# Minibinder design against a Pontibacter DUF3575 protein

The target was a DUF3575 domain-containing protein from Pontibacter.

Target sequence: MRLHQKLQHSPLLAIPFLLLLSRPVKAQEWLHNFKAYNSVYLELGGNGDAYSINYDLVYYQNWYFKAAARVGVGTNLFFLPEQTSVYPVVPVEAIGMVGRKRKHFEFGLGYTHRFTDAPEEVQQMYFGRIGFRYQVPLGGLLVRVGATPYVSPSSSFKSTGVAVVPRYGLSMGYSF

Starting minibinder: DDEEKERLRARLARAFPEALSKAIARYRKAVKEGDGEEAGRAYQDIIFITAAYVVFLLLLEDD

The predicted pose of the binder on its target:
Amino acid sequence: MRLHQKLQHSPLLAIPFLLLLSRPVKAQEWLHNFKAYNSVYLELGGNGDAYSINYDLVYYQNWYFKAAARVGVGTNLFFLPEQTSVYPVVPVEAIGMVGRKRKHFEFGLGYTHRFTDAPEEVQQMYFGRIGFRYQVPLGGLLVRVGATPYVSPSSSFKSTGVAVVPRYGLSMGYSF
Amino acid sequence: DDEEKERLRARLARAFPEALSKAIARYRKAVKEGDGEEAGRAYQDIIFITAAYVVFLLLLEDD
């Protein structure tokens, strides 16, 4: 007996399995795009200094490409006891992503303003992002990870030329 | 393959706490010694290790 014939003529075994997979197919047209467009998340590192709280809105999507915008607020406070002053840090980001369902490759461009008065500190961070976004389409867990290198005009006050500063970010939160 | 995914998941679950613990210890040492540059590097390592583990787990999940 041919293995191919058994699998095809045992639709009772294949049908439950295909229905489990194809539930996403019927709901895939509804789940290819996010139904929960909003998210809030905490980002550690990345382009918000040590941490930031962020709001993120997916405002355009088709089957494979989606666009979002993110704005956050954090502080320069690390978990270090030696911090002497605290100031707000505000990242904004334009995000593109490609993928389906929960898993998307992300890329982005953005700007972080650090409200510091210290002349030797970086105030303006222009950053890019390449990374990964996990977001449950009907709402729930959101995770973003990525490399978020930045450049800054003020970071060159002691150097010749523009330096690219590498950063890594981990975000976790909730979409709704 | 589900069996291969579970074996990989188990290996990662064993390796991750050790790698993270070392990075955290490095961070705590740098803070105790007042070495801001080393503390910053250790913080990035903590983020990278955690992010890598989370991504691997999420990539192993069903769609």

All structures and outcomes were computed rather than measured, with the effect of each sequence change inferred from the predicted interface.

## Design 1

G40→D + Q44→N + I47→V, all in the binder's second helix, came out ahead of the starting sequence in the prediction. G40 had no steady partner, whereas D40 formed a salt bridge with target R167. The shorter N44 kept the hydrogen bond to the backbone of target Y168 and added packing against R167 and Y168. V47 sat against target L44, Y168 and G169, as isoleucine had. The gains around R167 probably outweighed a lost backbone hydrogen bond between binder L59 and target K103. This design became the template, the sequence on which further swaps were made.

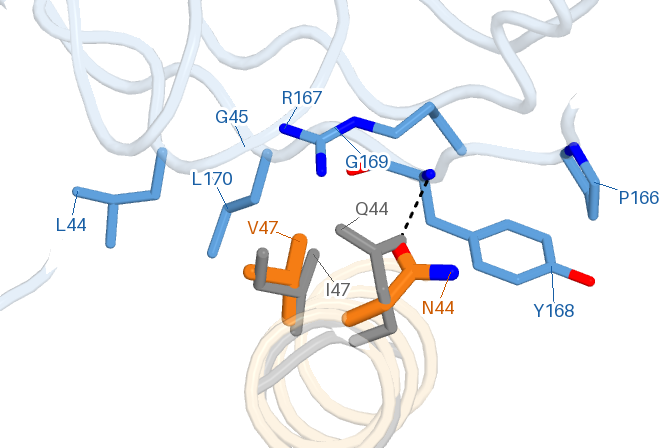
I47→V and Q44→N near target L44, R167, Y168 and G169, with old side chains gray, new ones orange and target residues blue. Only one of the repeated predictions is pictured each time, with dashes for its possible hydrogen bonds; the text counts only contacts that most of the models share.

## Design 2

With V31→W + F48→W + E61→M, the binder came out behind the template. In the first helix, W31 spread over target F78 to P81, a loop that valine had only grazed, while W48 lay against target Y168 like its predecessor. In the binder's tail, M61 lost the glutamate's hydrogen bonds to target K103 and Y134. That loss may have cost more than the extra aromatic packing returned, and the swaps were dropped.

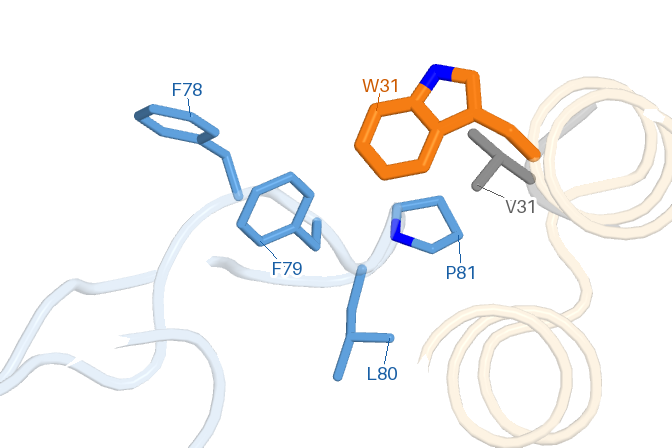
V31→W beside target F78, F79, L80 and P81.

## Design 3

A15→D + G36→A came out about level with the template and was not kept. Neither position, one in each helix, had a steady contact with the target before or after, which fitted the lack of change.

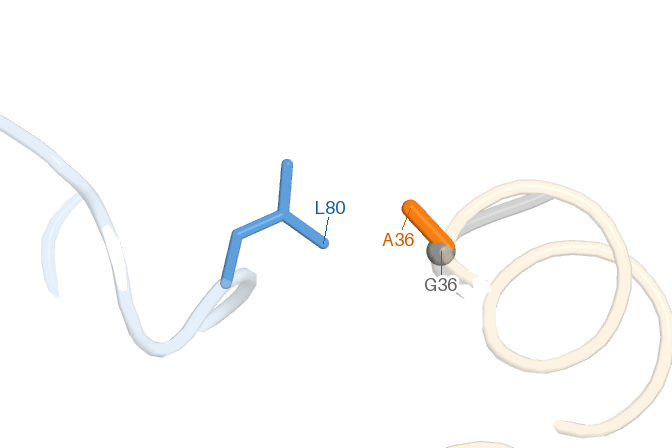
G36→A near target L80, with the old binder laid onto the new pose.

## Design 4

The prediction put E37→Q + N44→L + L59→I far behind, and the template stood. The variant could not be placed reliably, leaving only the old contacts as a guide. Binder E37 had no regular partner, and L59 had rested on target F132. A leucine side chain cannot reproduce the hydrogen bond from binder N44 to the backbone of target Y168, making that swap a plausible but unproven cause.

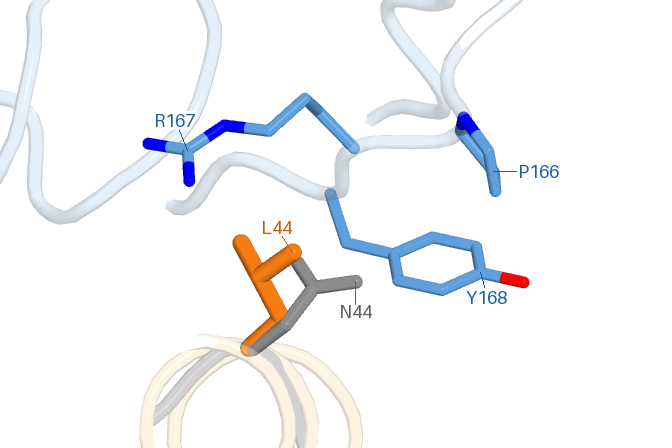
N44→L near target P166, R167 and Y168, with the variant laid onto the earlier design's pose.

## Design 5

Y27→V + N44→I + V47→Y came out far behind, with no dependable arrangement on the target. The first two swaps removed side chains that had hydrogen-bonded to the target backbone, Y27 in the first helix to F79 and N44 to Y168. The third put a large ring where valine had fitted against target L44, Y168 and G169. Lost bonds, crowding or both could have been responsible.

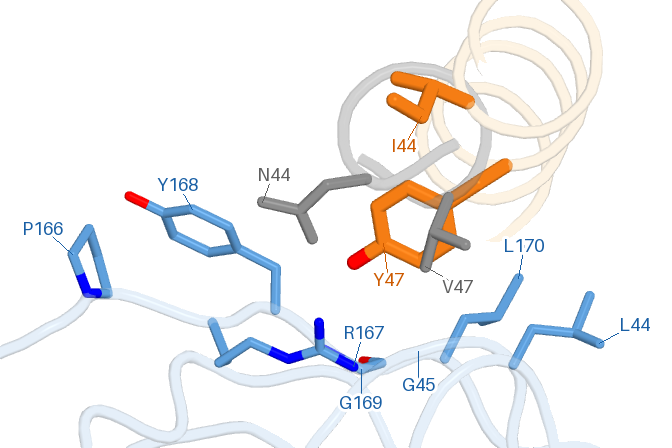
V47→Y and N44→I with target L44, R167, Y168 and G169.

## Design 6

The design carrying Y27→R + V47→N + A51→V fell far behind in the prediction, and its position on the target was uncertain. Besides replacing the tyrosine that had bonded to target F79, it set a polar amide into the nonpolar contact with target L44. It also added a branched side chain where binder A51, in the second helix, had nestled against target V145 and L170, possibly with little room to spare.

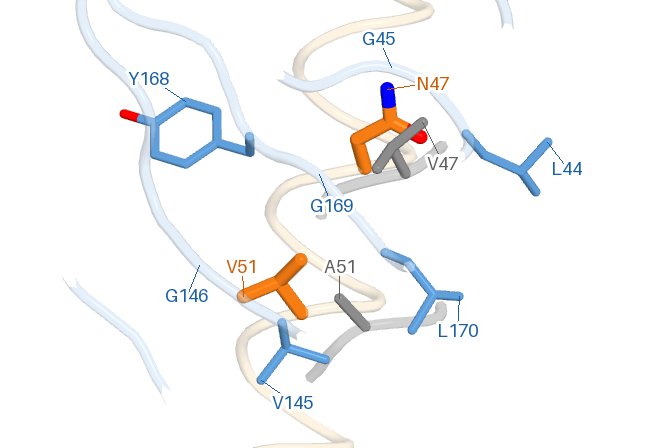
V47→N and A51→V near target L44, V145, G169 and L170.

## Design 7

L59→Y + D63→Y, near the binder's C terminus, came out behind. Y59 gave up the leucine's packing on target F132 and only brushed K103. Y63 lost the aspartate's contact with target K101 and its salt bridge with K103. Binder D62 took over that bridge, but E61 lost its hydrogen bonds to target K103 and Y134. The acidic tail seemed to suit this lysine-bearing patch better, and the template was retained.

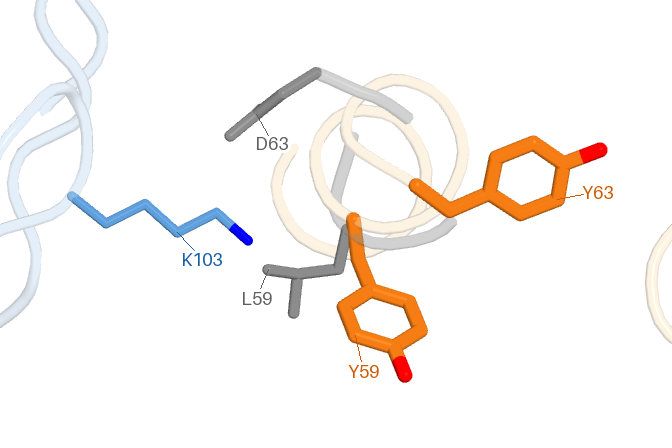
D63→Y and L59→Y near target K103, with the old binder laid onto the new pose.

## Design 8

Y27→F + G36→A + F48→L came out ahead and became the template. The binder shifted, and F27 packed against target F79 instead of hydrogen-bonding to its backbone. A36 met target P81, while L48 kept the contact with target Y168. Binder D40 also reached target L80, and binder Y43 reached L77 and F79. Broader nonpolar contact with this loop probably explained the gain. Since G36→A had made no steady contact in design 3, its role appeared to depend on the accompanying swaps.

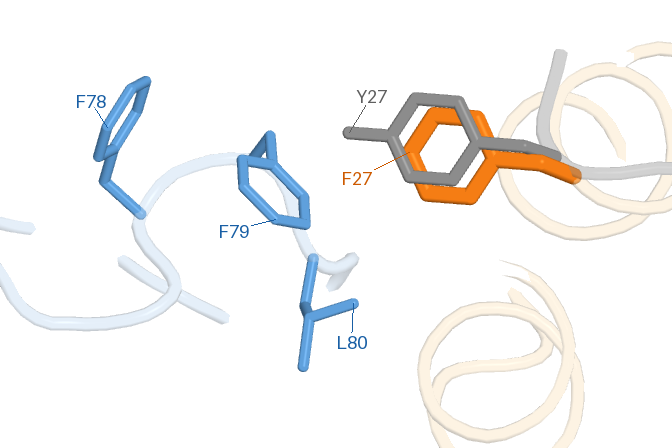
Y27→F beside target F78, F79 and L80.

## Design 9

Against the new template, V47→S + A51→W + L59→Q finished far behind. No trustworthy placement emerged. Serine offered less nonpolar surface to target L44, Y168 and G169, and tryptophan was probably too large for the alanine's seat on target V145 and L170. Binder L59 had only skimmed target K103 in this template, so the other two swaps were the likelier causes.

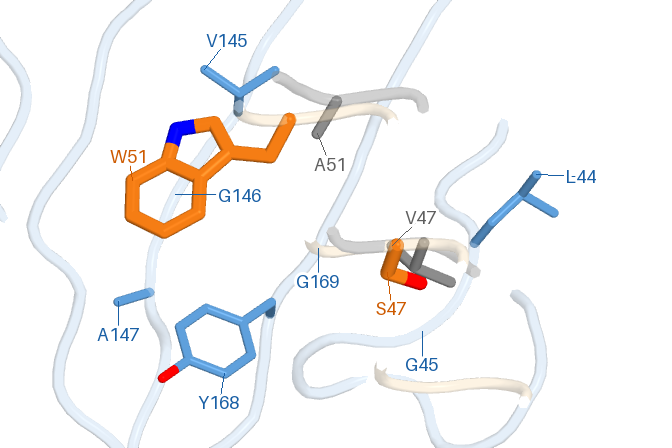
V47→S and A51→W with target L44, V145, Y168 and G169.

## Design 10

Y43→Q + L48→R + L59→F came out far behind in the prediction. In the second helix, Q43 preserved the packing and backbone hydrogen bond with target A50 but lost the ring's contacts with L77 and F79. R48 still lay on target Y168, and position 59 still hardly met K103. As the binder shifted, its V31 gained target F79, but A36 left target P81 and D40 left L80. The hydrogen bond alone apparently could not maintain the fit against this loop, although Y43→Q was not tested by itself.

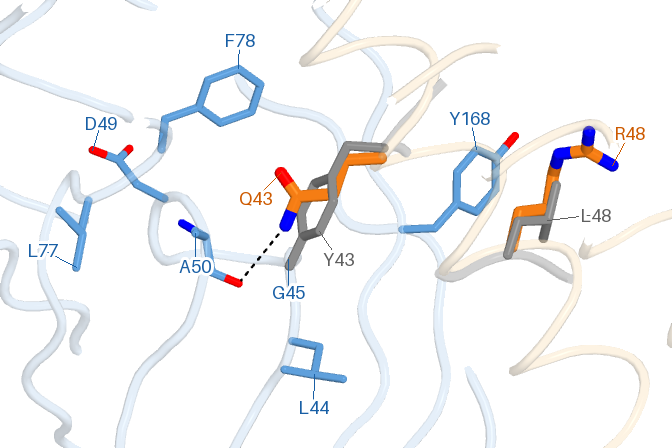
Y43→Q and L48→R near target A50, L77 and Y168.

## Design 11

The swaps Y43→I + A51→I + E61→Q left the binder far behind, without a reliable modelled position. Isoleucine could not supply the tyrosine's hydrogen bond to target A50, and at position 51 it may have crowded target V145 and L170. Binder E61 had held target K103 through its backbone, which glutamine could in principle also do.

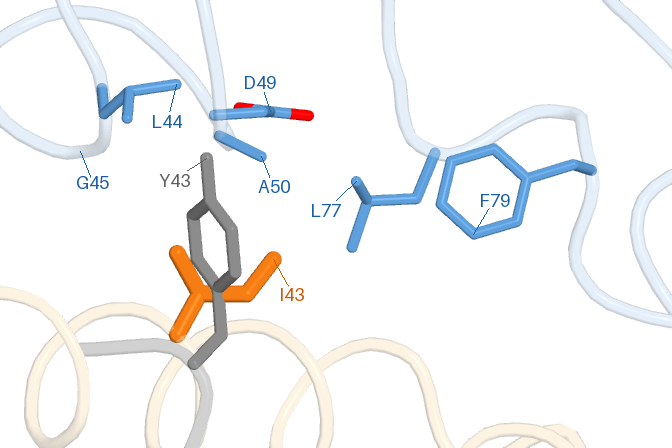
Y43→I beside target A50, L77 and F79.

## Design 12

V31→W + A36→I + Y43→W came out behind, so the template stayed. W31 went from valine's light touch to packing on target F78 and F79, and I36 remained on P81. W43 kept the hydrogen bond to target A50 and the contact with F79, trading L77 for L44 and F78. In the shifted complex, binder F27 gained target F78 and V47 gained L170, while D40 lost L80. The contacts did not clearly explain the setback.

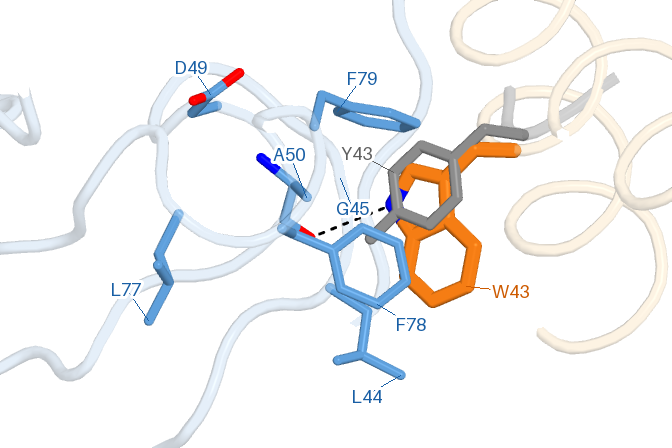
Y43→W among target L44, A50, L77, F78 and F79.

## Design 13

L8→I + V31→I, both in the first helix, came out ahead in the prediction and were carried forward. Position 8 had no steady target contact with either residue. I31 settled against target P81, where valine had only grazed F79 and P81, so one extra carbon may have closed a small gap. At the far end, binder L59 regained its backbone hydrogen bond to target K103, and D63 packed against the same lysine.

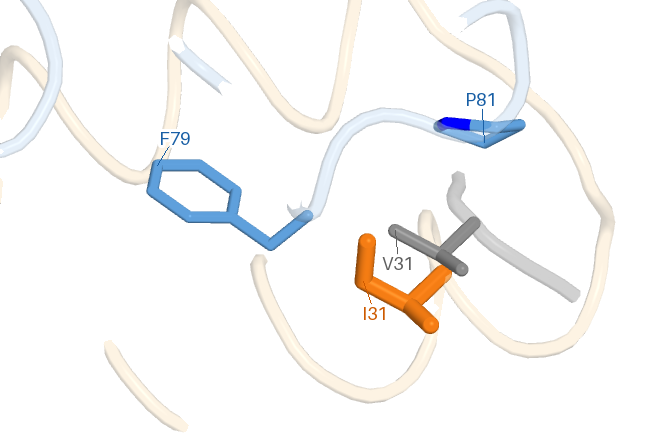
V31→I beside target F79 and P81.

## Design 14

With I31→V + E61→I, the design fell behind the template. Valine again made only glancing contact with target F79 and P81. I61 kept its backbone hydrogen bond to target K103, but binder L59 lost its own, and V55 left target F132, while V47 picked up Y168. The result was consistent with a preference for isoleucine at 31, though the tail swap could also have contributed.

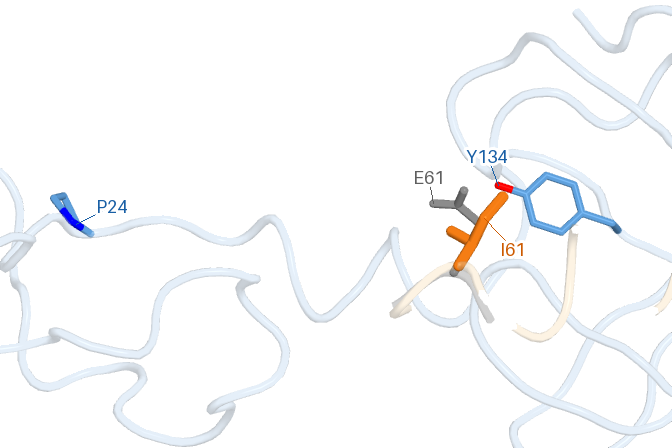
E61→I with target P24 and Y134.

## Design 15

D35→N + V47→L + D63→P came out far behind. Position 35, between the helices, stayed at the fringe of target P81. L47 touched target L44 but no longer G169, and P63 lost the aspartate's packing on target K101 and K103 and its hydrogen bond to the R102 backbone. Either the different branching of leucine or the loosened tail could have accounted for the drop.

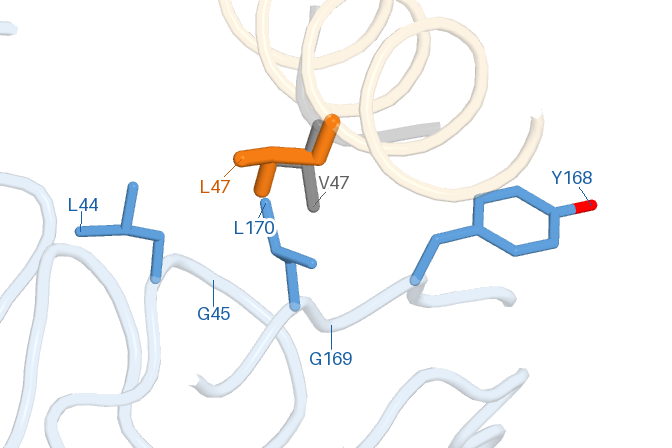
V47→L near target L44, Y168, G169 and L170.

## Design 16

The prediction placed F27→Y + A36→G + D40→E behind the template. Y27 lost the packing on target F79, and G36 that on P81. E40 kept its negative charge yet scarcely met target R167, giving up both the salt bridge and the L80 contact. Binder I31 and Y43 also let go of target P81 and L77, respectively, although V47 gained Y168. Much of the loop packing seen since design 8 had come undone, which probably explained the outcome.

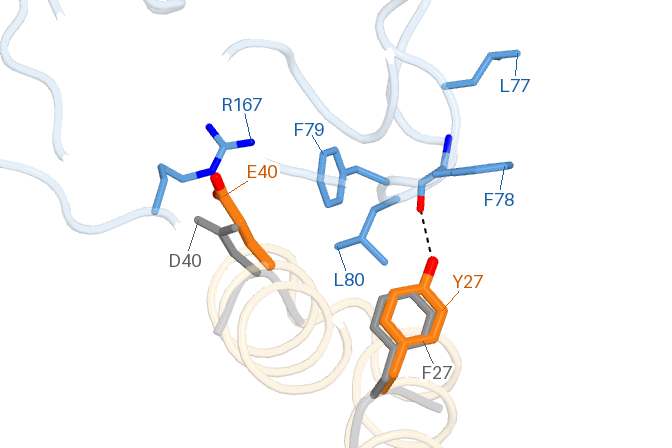
D40→E and F27→Y with target L77, F79, L80 and R167.

## Design 17

N44→E + V47→K + L58→R came out far behind and could not be positioned with confidence. Binder N44 had hydrogen-bonded to the backbones of target P166 and Y168, and a charged glutamate lacks the amide's donor group. V47 had lain on target L44 and G169, and L58, late in the second helix, on F132, Y134 and V143. Burying charges on these largely nonpolar surfaces was probably costly.

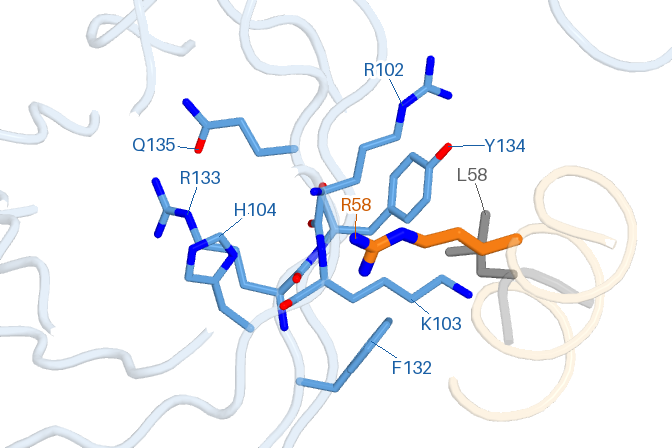
L58→R near target K103, F132 and Y134, with the variant laid onto the earlier design's pose.

## The final design and what the predictions favored

Design 13 was the best overall and came out far ahead of the start in the prediction. It carried L8→I + Y27→F + V31→I + G36→A + G40→D + Q44→N + I47→V + F48→L.

Final sequence: DDEEKERIRARLARAFPEALSKAIARFRKAIKEGDAEEADRAYNDIVLITAAYVVFLLLLEDD

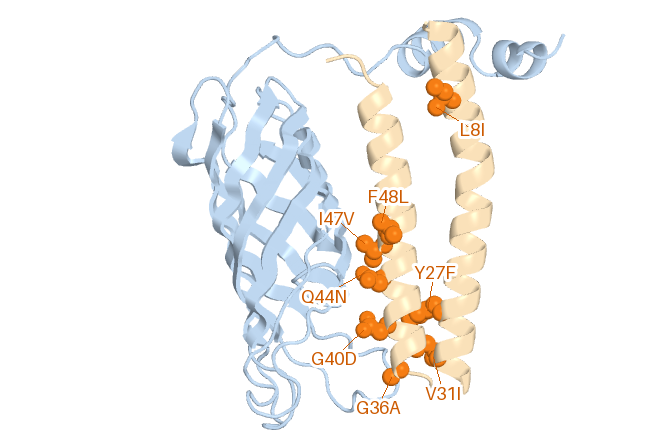
The whole final complex, with the target pale blue, the binder pale orange and side chains that differ from the start as orange spheres.

The predictions favored a compact, mostly nonpolar face on the binder's second helix, laid against the target's strands. Binder V47 met target L44 and G169, L48 met Y168, T50 and A51 covered L170, and A51, V55 and L58 together covered V145, F132, Y134 and V143.

Polar groups were favored where they had specific partners: an aspartate at binder position 40 for target R167, a short amide at 44 for the P166 and Y168 backbones, and a tyrosine at 43 that bonded to the A50 backbone while packing on L77 and F79. Target F79 and P81 were best matched by the nonpolar binder residues F27, I31 and A36. Target K101 to K103 suited an acidic tail retaining E61 and D63.

Because swaps always came in groups, the things to avoid were patterns rather than isolated effects. Designs fell far behind whenever they enlarged binder A51, replaced N44 with a nonpolar or acidic residue, or put a polar, charged, aromatic or even leucine side chain at 47. They also lost ground whenever they replaced Y43, L59, E61 or D63, or introduced tryptophan at the interface. Overall, the predictions favored close fit and well-placed hydrogen bonds over added bulk.